# Shaping a nanobody against a bacterial DUF2945 protein

How does a binder grip a surface where greasy and charged side chains sit side by side? Covering the greasy ones pays, but any charge buried along with them loses its water and needs a new partner. That is the problem on this bacterial DUF2945 domain-containing protein, whose site spans strands and loops rich in isoleucine, phenylalanine and acidic residues.

All structures and binding effects here are computed, and none is measured. Numbering is sequential along each chain and follows no antibody scheme.

Target: MSSFRAGDHVSWNAEAHRVTGFIIEICSADIDFNGLTHHATQHEPRYFIKPDNSDDIAIHSASALTKIDPGLL

Starting nanobody, our first lead: QVQLQESGGGLVQPGGSLRLSCAASGSIFSILLMGWYRQPPGKQREWVATILRSGFTSYADSVKGRFAISRDNAKNTVYLQMNDLKPEDTAVYYCNAFQDGVHSWGQGTQVTVSS

A model of the two together, with the target as the first chain:
Amino acid sequence: MSSFRAGDHVSWNAEAHRVTGFIIEICSADIDFNGLTHHATQHEPRYFIKPDNSDDIAIHSASALTKIDPGLL
Amino acid sequence: QVQLQESGGGLVQPGGSLRLSCAASGSIFSILLMGWYRQPPGKQREWVATILRSGFTSYADSVKGRFAISRDNAKNTVYLQMNDLKPEDTAVYYCNAFQDGVHSWGQGTQVTVSS
């Protein structure tokens, strides 16, 4: 089970470089988004992410994401 | 399951504007995703615009800068403002909502852009 939730700051790879953003929605069923069908289950949900430096919403599985912990000292 | 009814279609000249409405049978507050698709004559249905319940929007490249999607939770309605209409925007426009793991579709409203 993924431990990600809305409000988490995450990073992922996009076209050979790392990008960052915040999770805004979580979907646990197959969903059509922006003309494409995204497969999802409760075990393997899809995360909608607002990138820090783009207005283009990203959608990824947990395996593509790394949690960024802003408060760890 | 939410029921959707589109309205606001019609005949308009190139360069004109229309506002489509999609009335839902119940509250849209918790509906994750709503959007518009269209089916041009003789073509497959294509995606037009999406709005998430968080307020974020996305648009197909062919309509960016001309169309605006919005949602009014108090009225349980989603709108598509269509400006600078072109003949290639002629289609049946369908409202869509994703709720309870499924997409629900309306019956469609005809938009015809012709001089």

Each round edits the current lead and is compared with it. Edits always refer to the binder.

## Round 1

Q: Binder L33 in CDR1 rests on target I31 and F33, while S54 in CDR2 grazes target I24 and E25. What does L33Y+S54D do?

A: The modelled interface deteriorates sharply, and no reliable binding arrangement emerges. Tyrosine may crowd the hydrophobic patch, or aspartate may repel target E25.

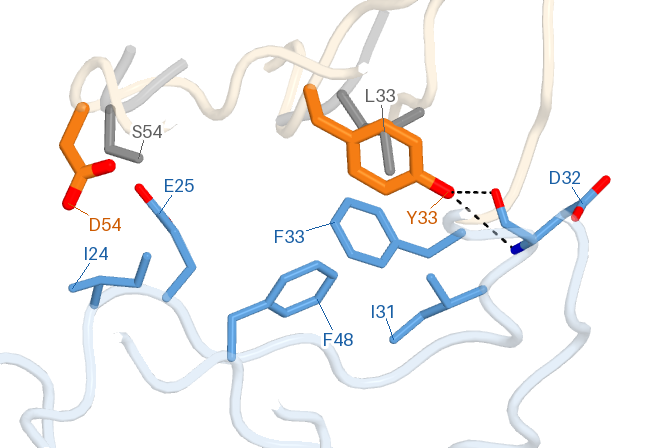
L33Y+S54D near target I24, E25, I31 and F33, with old side chains gray, new ones orange and target residues blue. Here and below, any dashes link polar atoms that lie close in one sampled model; the text follows the consensus of the predictions, so the two can differ.

## Round 2

Q: In CDR2, R53 forms a salt bridge with target E25, and F56 lies against target I24, K50 and I57. How does R53G+F56D fare?

A: It is a large predicted loss, with the binder's placement uncertain. Putting a charge where a ring covered two isoleucines is probably costly, and the arginine's charge pairing goes at the same time.

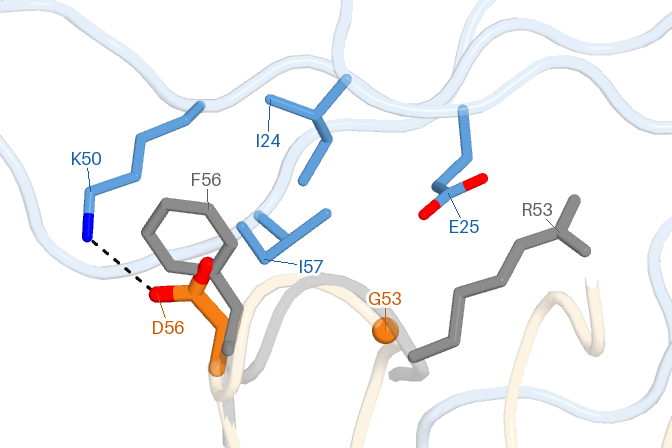
R53G+F56D beside target I24, E25, K50 and I57.

## Round 3

Q: Binder L32 in CDR1 touches target E25 and C27, F56 covers target I24 and I57, and G101 in CDR3 skims target A29 and D30. What follows from L32I+F56E+G101V?

A: The variant comes out far behind in the prediction and has no dependable docking. An acid again replaces the ring at 56, though the two new branched side chains could also strain their loops.

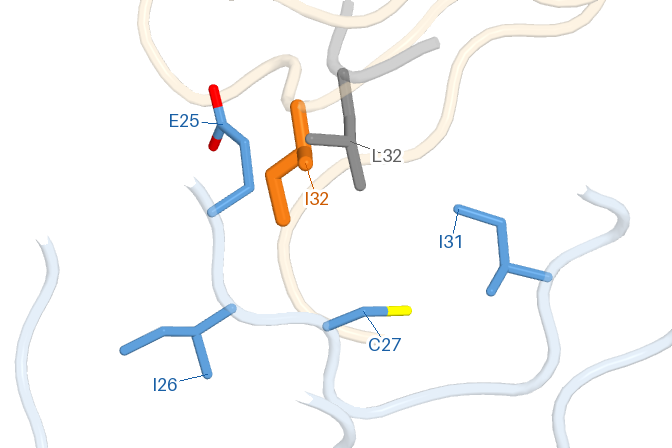
L32I with target E25, I26, C27 and I31.

## Round 4

Q: T50 in CDR2 contacts target F33 and hydrogen-bonds to N34. H103 in CDR3 touches target I31 and D32, bonding to the latter's backbone. What about T50K+H103N?

A: The result is far inferior by the score, and the model cannot place it with confidence. A long, charged lysine may fit poorly against target F33, while asparagine offers less surface than histidine.

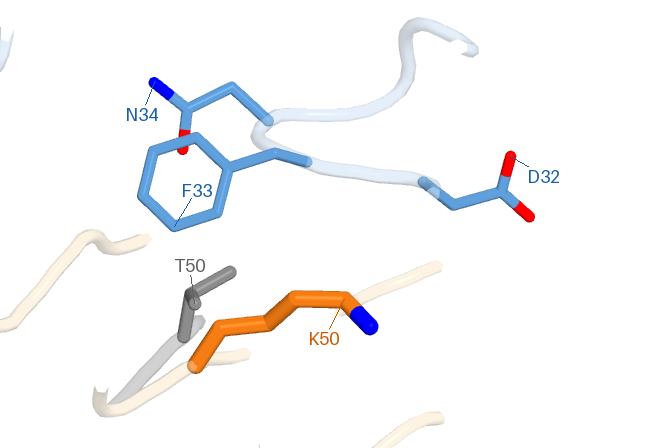
T50K near target D32, F33 and N34.

## Round 5

Q: F56V+H103Y shrinks the side chain over target I24 and I57 and enlarges the one beside target I31 and D32. How does the trade work out?

A: It gives a predicted loss and an unresolved binding mode. Valine is hydrophobic but may lack phenylalanine's reach, and tyrosine may not reproduce histidine's backbone hydrogen bond.

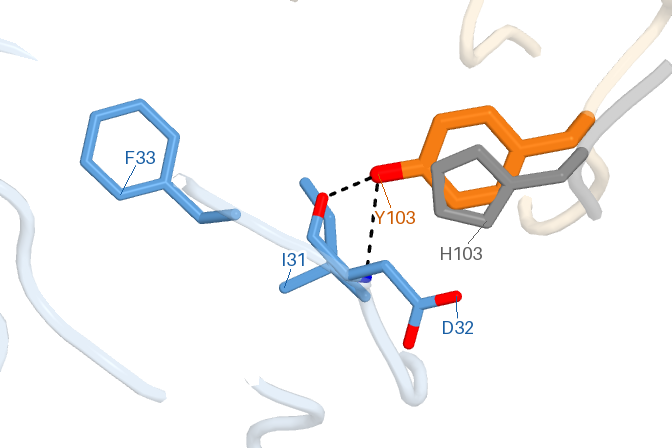
H103Y beside target I31, D32 and F33.

## Round 6

Q: L33M+F56L keeps both positions hydrophobic, one facing target I31 and F33, the other target I24, K50 and I57. What is the effect?

A: The modelled interface deteriorates, leaving no trustworthy contacts to inspect. Shape may matter as well as greasiness: methionine is more flexible than leucine, and leucine lacks a flat aromatic face.

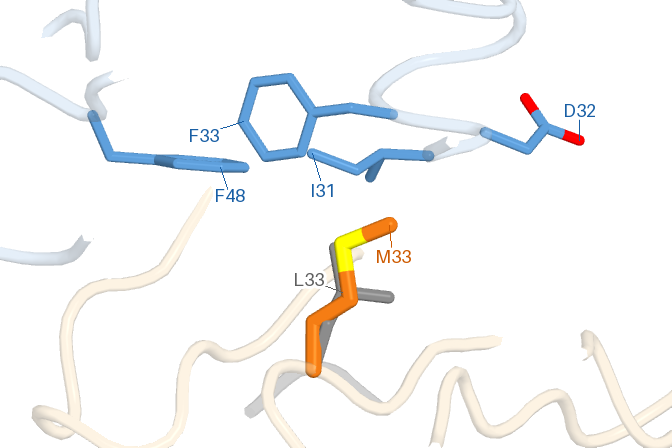
L33M among target I31, D32, F33 and F48.

## Round 7

Q: Binder L32 meets target E25 and C27, F56 meets target I24 and I57, and F98 in CDR3 spreads across target C27, A29, D30 and I31. Where does L32H+F56G+F98L land?

A: Far behind in the prediction, with no settled orientation. All three edits reduce hydrophobic surface, and glycine removes the side chain at 56 entirely, so there may be too little left to anchor the binder.

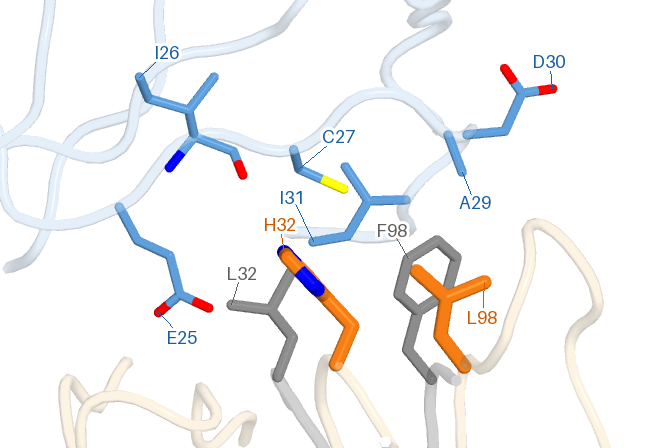
L32H+F98L near target E25, C27, A29, D30 and I31.

## Round 8

Q: L32I+T50L reshapes the leucine beside target E25 and C27 and replaces the threonine bonded to target N34. What happens?

A: A large predicted loss follows, and the docking is unreliable. Leucine at 50 has no hydroxyl to offer and takes more room, which may explain it, although L32I cannot be cleared.

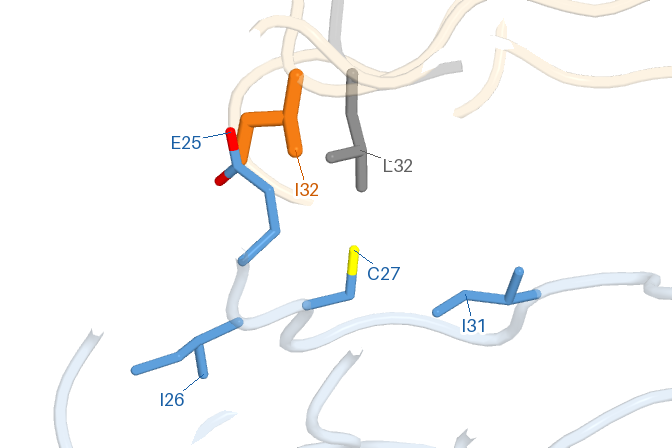
L32I beside target E25, I26, C27 and I31.

## Round 9

Q: R53K+H103W retains a positive charge by target E25 and puts a bigger ring by target I31 and D32. How does it compare?

A: It is much inferior by the score, with no credible placement. Tryptophan may be too bulky here, or lysine may meet the glutamate differently. The starting nanobody is still the current lead.

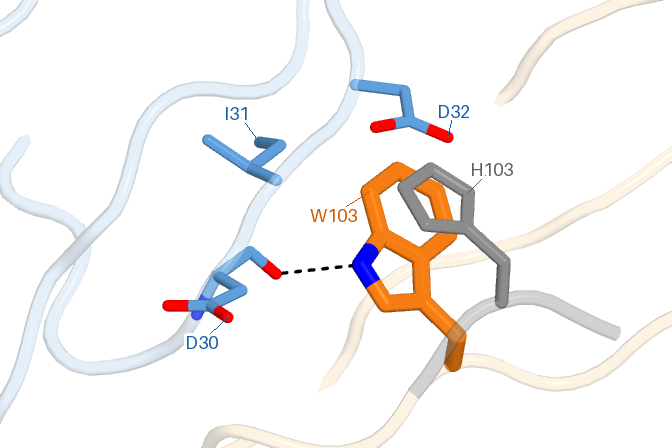
H103W next to target D30, I31 and D32.

## Round 10

Q: S54 sits at the fringe of target I24 and E25, F56 lies on target I24, K50 and I57, and F98 spans target C27, A29, D30 and I31. What does S54G+F56Y+F98I bring?

A: The modelled interface improves greatly, and this becomes the current lead. The binder shifts on the target. Y56 keeps both isoleucines covered, I98 narrows its contacts to target C27 and I31, and G54 only brushes target E25.

Elsewhere, framework Y37 gains contact and a hydrogen bond with target D32. Binder L33 exchanges target F33 for C27, while L32 lets go of target E25 and C27. Smaller side chains at 54 and 98 may allow a closer seating, but no single edit can take the credit.

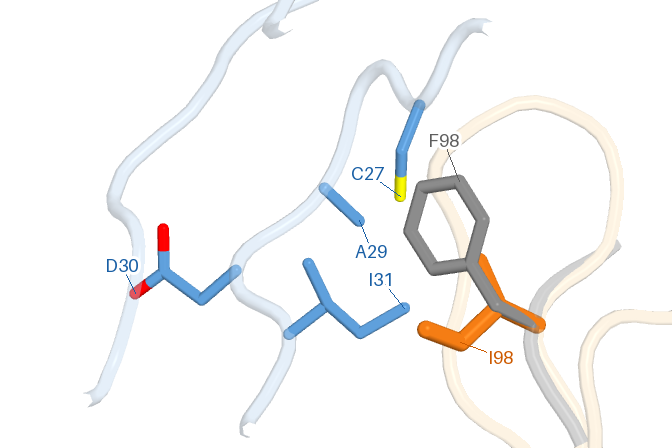
F98I near target C27, A29, D30 and I31, with the old binder overlaid on the new pose.

## Round 11

Q: G54 lies just off target E25, and S58 in CDR2 now touches target F33 and bonds to the backbone of N34. What comes of G54R+S58N?

A: A large predicted loss. R54 forms no salt bridge, only skimming target I24 and E25. N58 leaves target F33, contacts N34, D56 and I57, and bonds to the I57 backbone. Binder L32 and W47 gain contacts, but L33 loses target C27, and T50 loses target I31 and its bond to the D32 backbone. The bigger side chains seem to unseat these central contacts.

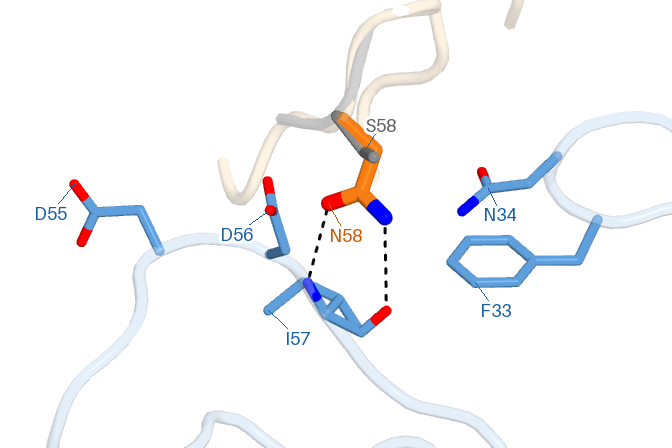
S58N near target F33, N34, D56 and I57, with the old binder overlaid on the new pose.

## Round 12

Q: Y56 covers target I24 and I57, and S58 bonds to the target N34 backbone. What is the verdict on Y56F+S58D?

A: It comes out far behind in the prediction, and its position on the target is uncertain. The starting design accommodates phenylalanine, so suspicion falls more on burying an aspartate beside target F33, though the edits are not tested apart.

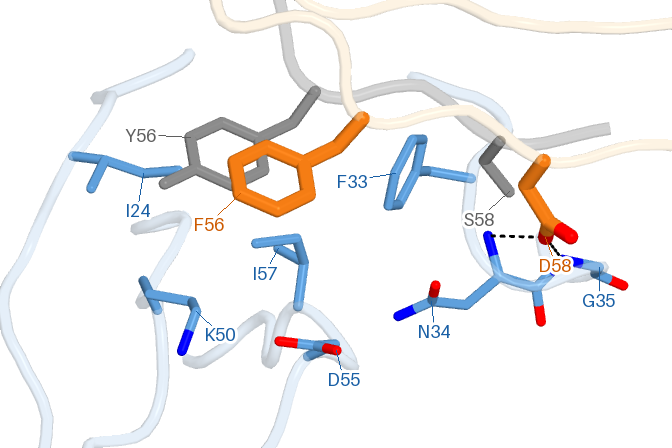
Y56F+S58D with target I24, F33, N34 and I57.

## Round 13

Q: Binder L33 touches target E25, C27 and I31. R53 lies against target E25, holding it by both a salt bridge and a bond from the binder's backbone. How does L33I+R53Y do?

A: It is superior by the score and becomes the current lead. I33 contacts just target C27 and I31, a natural setting for a hydrophobic branch. Y53 gives up the salt bridge but keeps the backbone bond to target E25, and G54 adds another. This suggests that backbone bonds can satisfy the glutamate without a positive partner, although either edit could drive the gain.

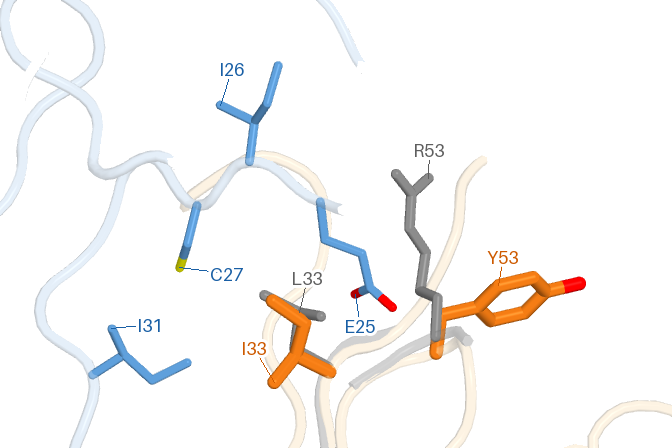
L33I+R53Y beside target E25, I26, C27 and I31.

## Round 14

Q: Y56F+S58G removes two hydroxyls, from the ring over target I24 and I57 and from the serine at target F33 and N34. What changes?

A: The modelled interface deteriorates severely. F56 keeps both isoleucine contacts, but G58 loses the hydrogen bond and hardly reaches target F33 or N34. Framework W47 picks up target N34, while T50 loses target I31. The contacts point toward the missing serine as the likelier cause.

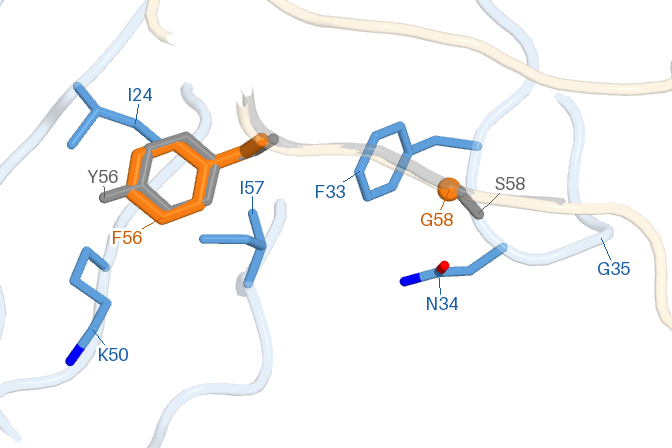
Y56F+S58G near target I24, F33, N34 and I57.

## Round 15

Q: Y53 bonds to target E25 through its backbone, and S58 holds target F33 and N34. What does Y53N+S58G yield?

A: The predicted loss is large. N53 preserves the backbone bond, while G58, W47 and T50 change just as in round 14. The same pattern with a different partner edit strengthens the inference that S58 helps seat the binder.

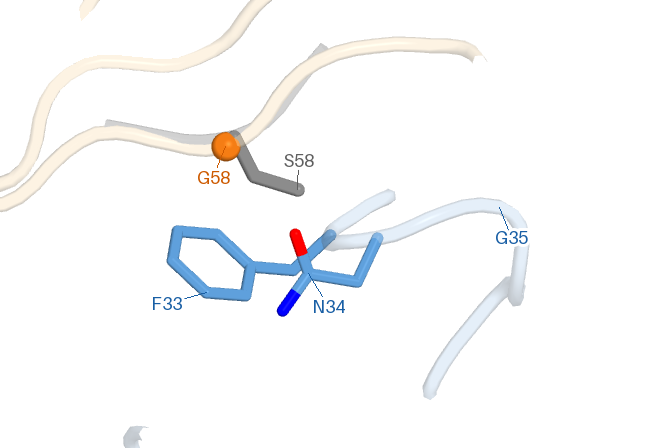
S58G beside target F33, N34 and G35.

## Round 16

Q: Binder I33 rests on target C27 and I31, and G54 bonds to target E25 through its backbone. How does I33T+G54H turn out?

A: It comes out behind in the prediction and is not kept. H54 retains the backbone bond and adds hydrogen bonds to target E25 and the I24 backbone, and the binder's own I31 now touches target E25. T33, however, holds only target I31. The extra polar contacts may not repay the lost cover over target C27, or histidine may carry a cost of its own.

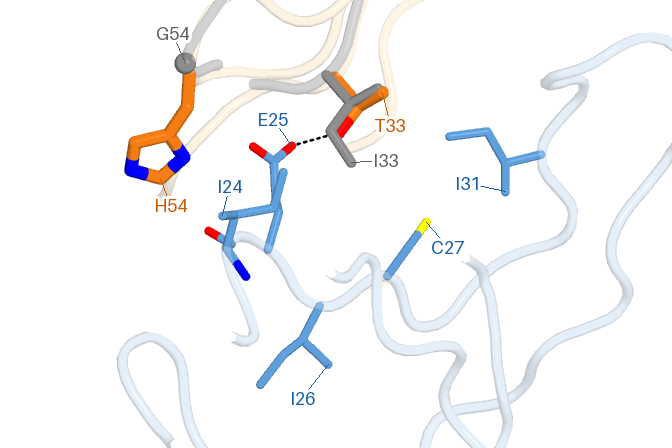
I33T+G54H with target I24, E25, C27 and I31.

## What this target wants

The best design is that of round 13, carrying L33I+R53Y+S54G+F56Y+F98I. It is far superior to the start by the score, and its interface is modelled with confidence.

Final sequence: QVQLQESGGGLVQPGGSLRLSCAASGSIFSILIMGWYRQPPGKQREWVATILYGGYTSYADSVKGRFAISRDNAKNTVYLQMNDLKPEDTAVYYCNAIQDGVHSWGQGTQVTVSS

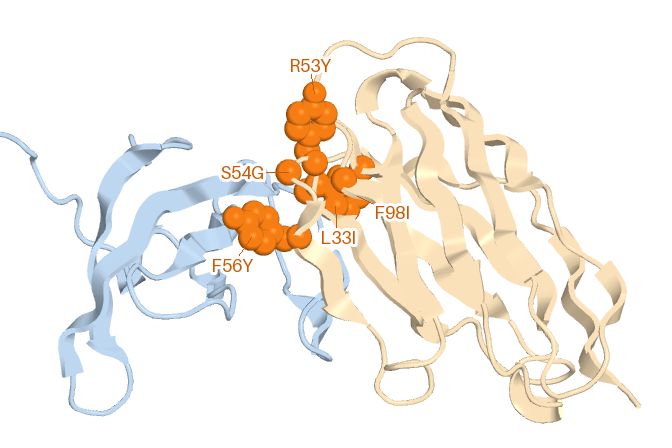
The final complex, with the target pale blue, the binder pale orange and side chains that differ from the start as orange spheres.

The predictions favor compact hydrophobic side chains at binder positions 33 and 98, here isoleucines, over target C27 and I31. They favor an aromatic ring at 56 across target I24 and I57. Binder W47, T50 and L52 gather around target F33, with L52 also reaching F48.

The favored polar contacts are hydrogen bonds, many involving backbone. The main chain of binder Y53 and G54 holds target E25, with no salt bridge required. Small hydroxyl-bearing residues suit 50 and 58, which bond to the backbone of target D32 and N34 respectively. Binder Y37 also bonds to target D32, H103 to the target D30 backbone, and the D100 backbone to target Q42.

The predictions disfavor designs with acidic or non-aromatic residues at 56, bulkier residues at 50 or 54, threonine at 33, or replacements for S58 or H103. Every round combines edits, so these are inferred preferences, best supported where the pattern repeats: keep a ring at 56 and the serine at 58.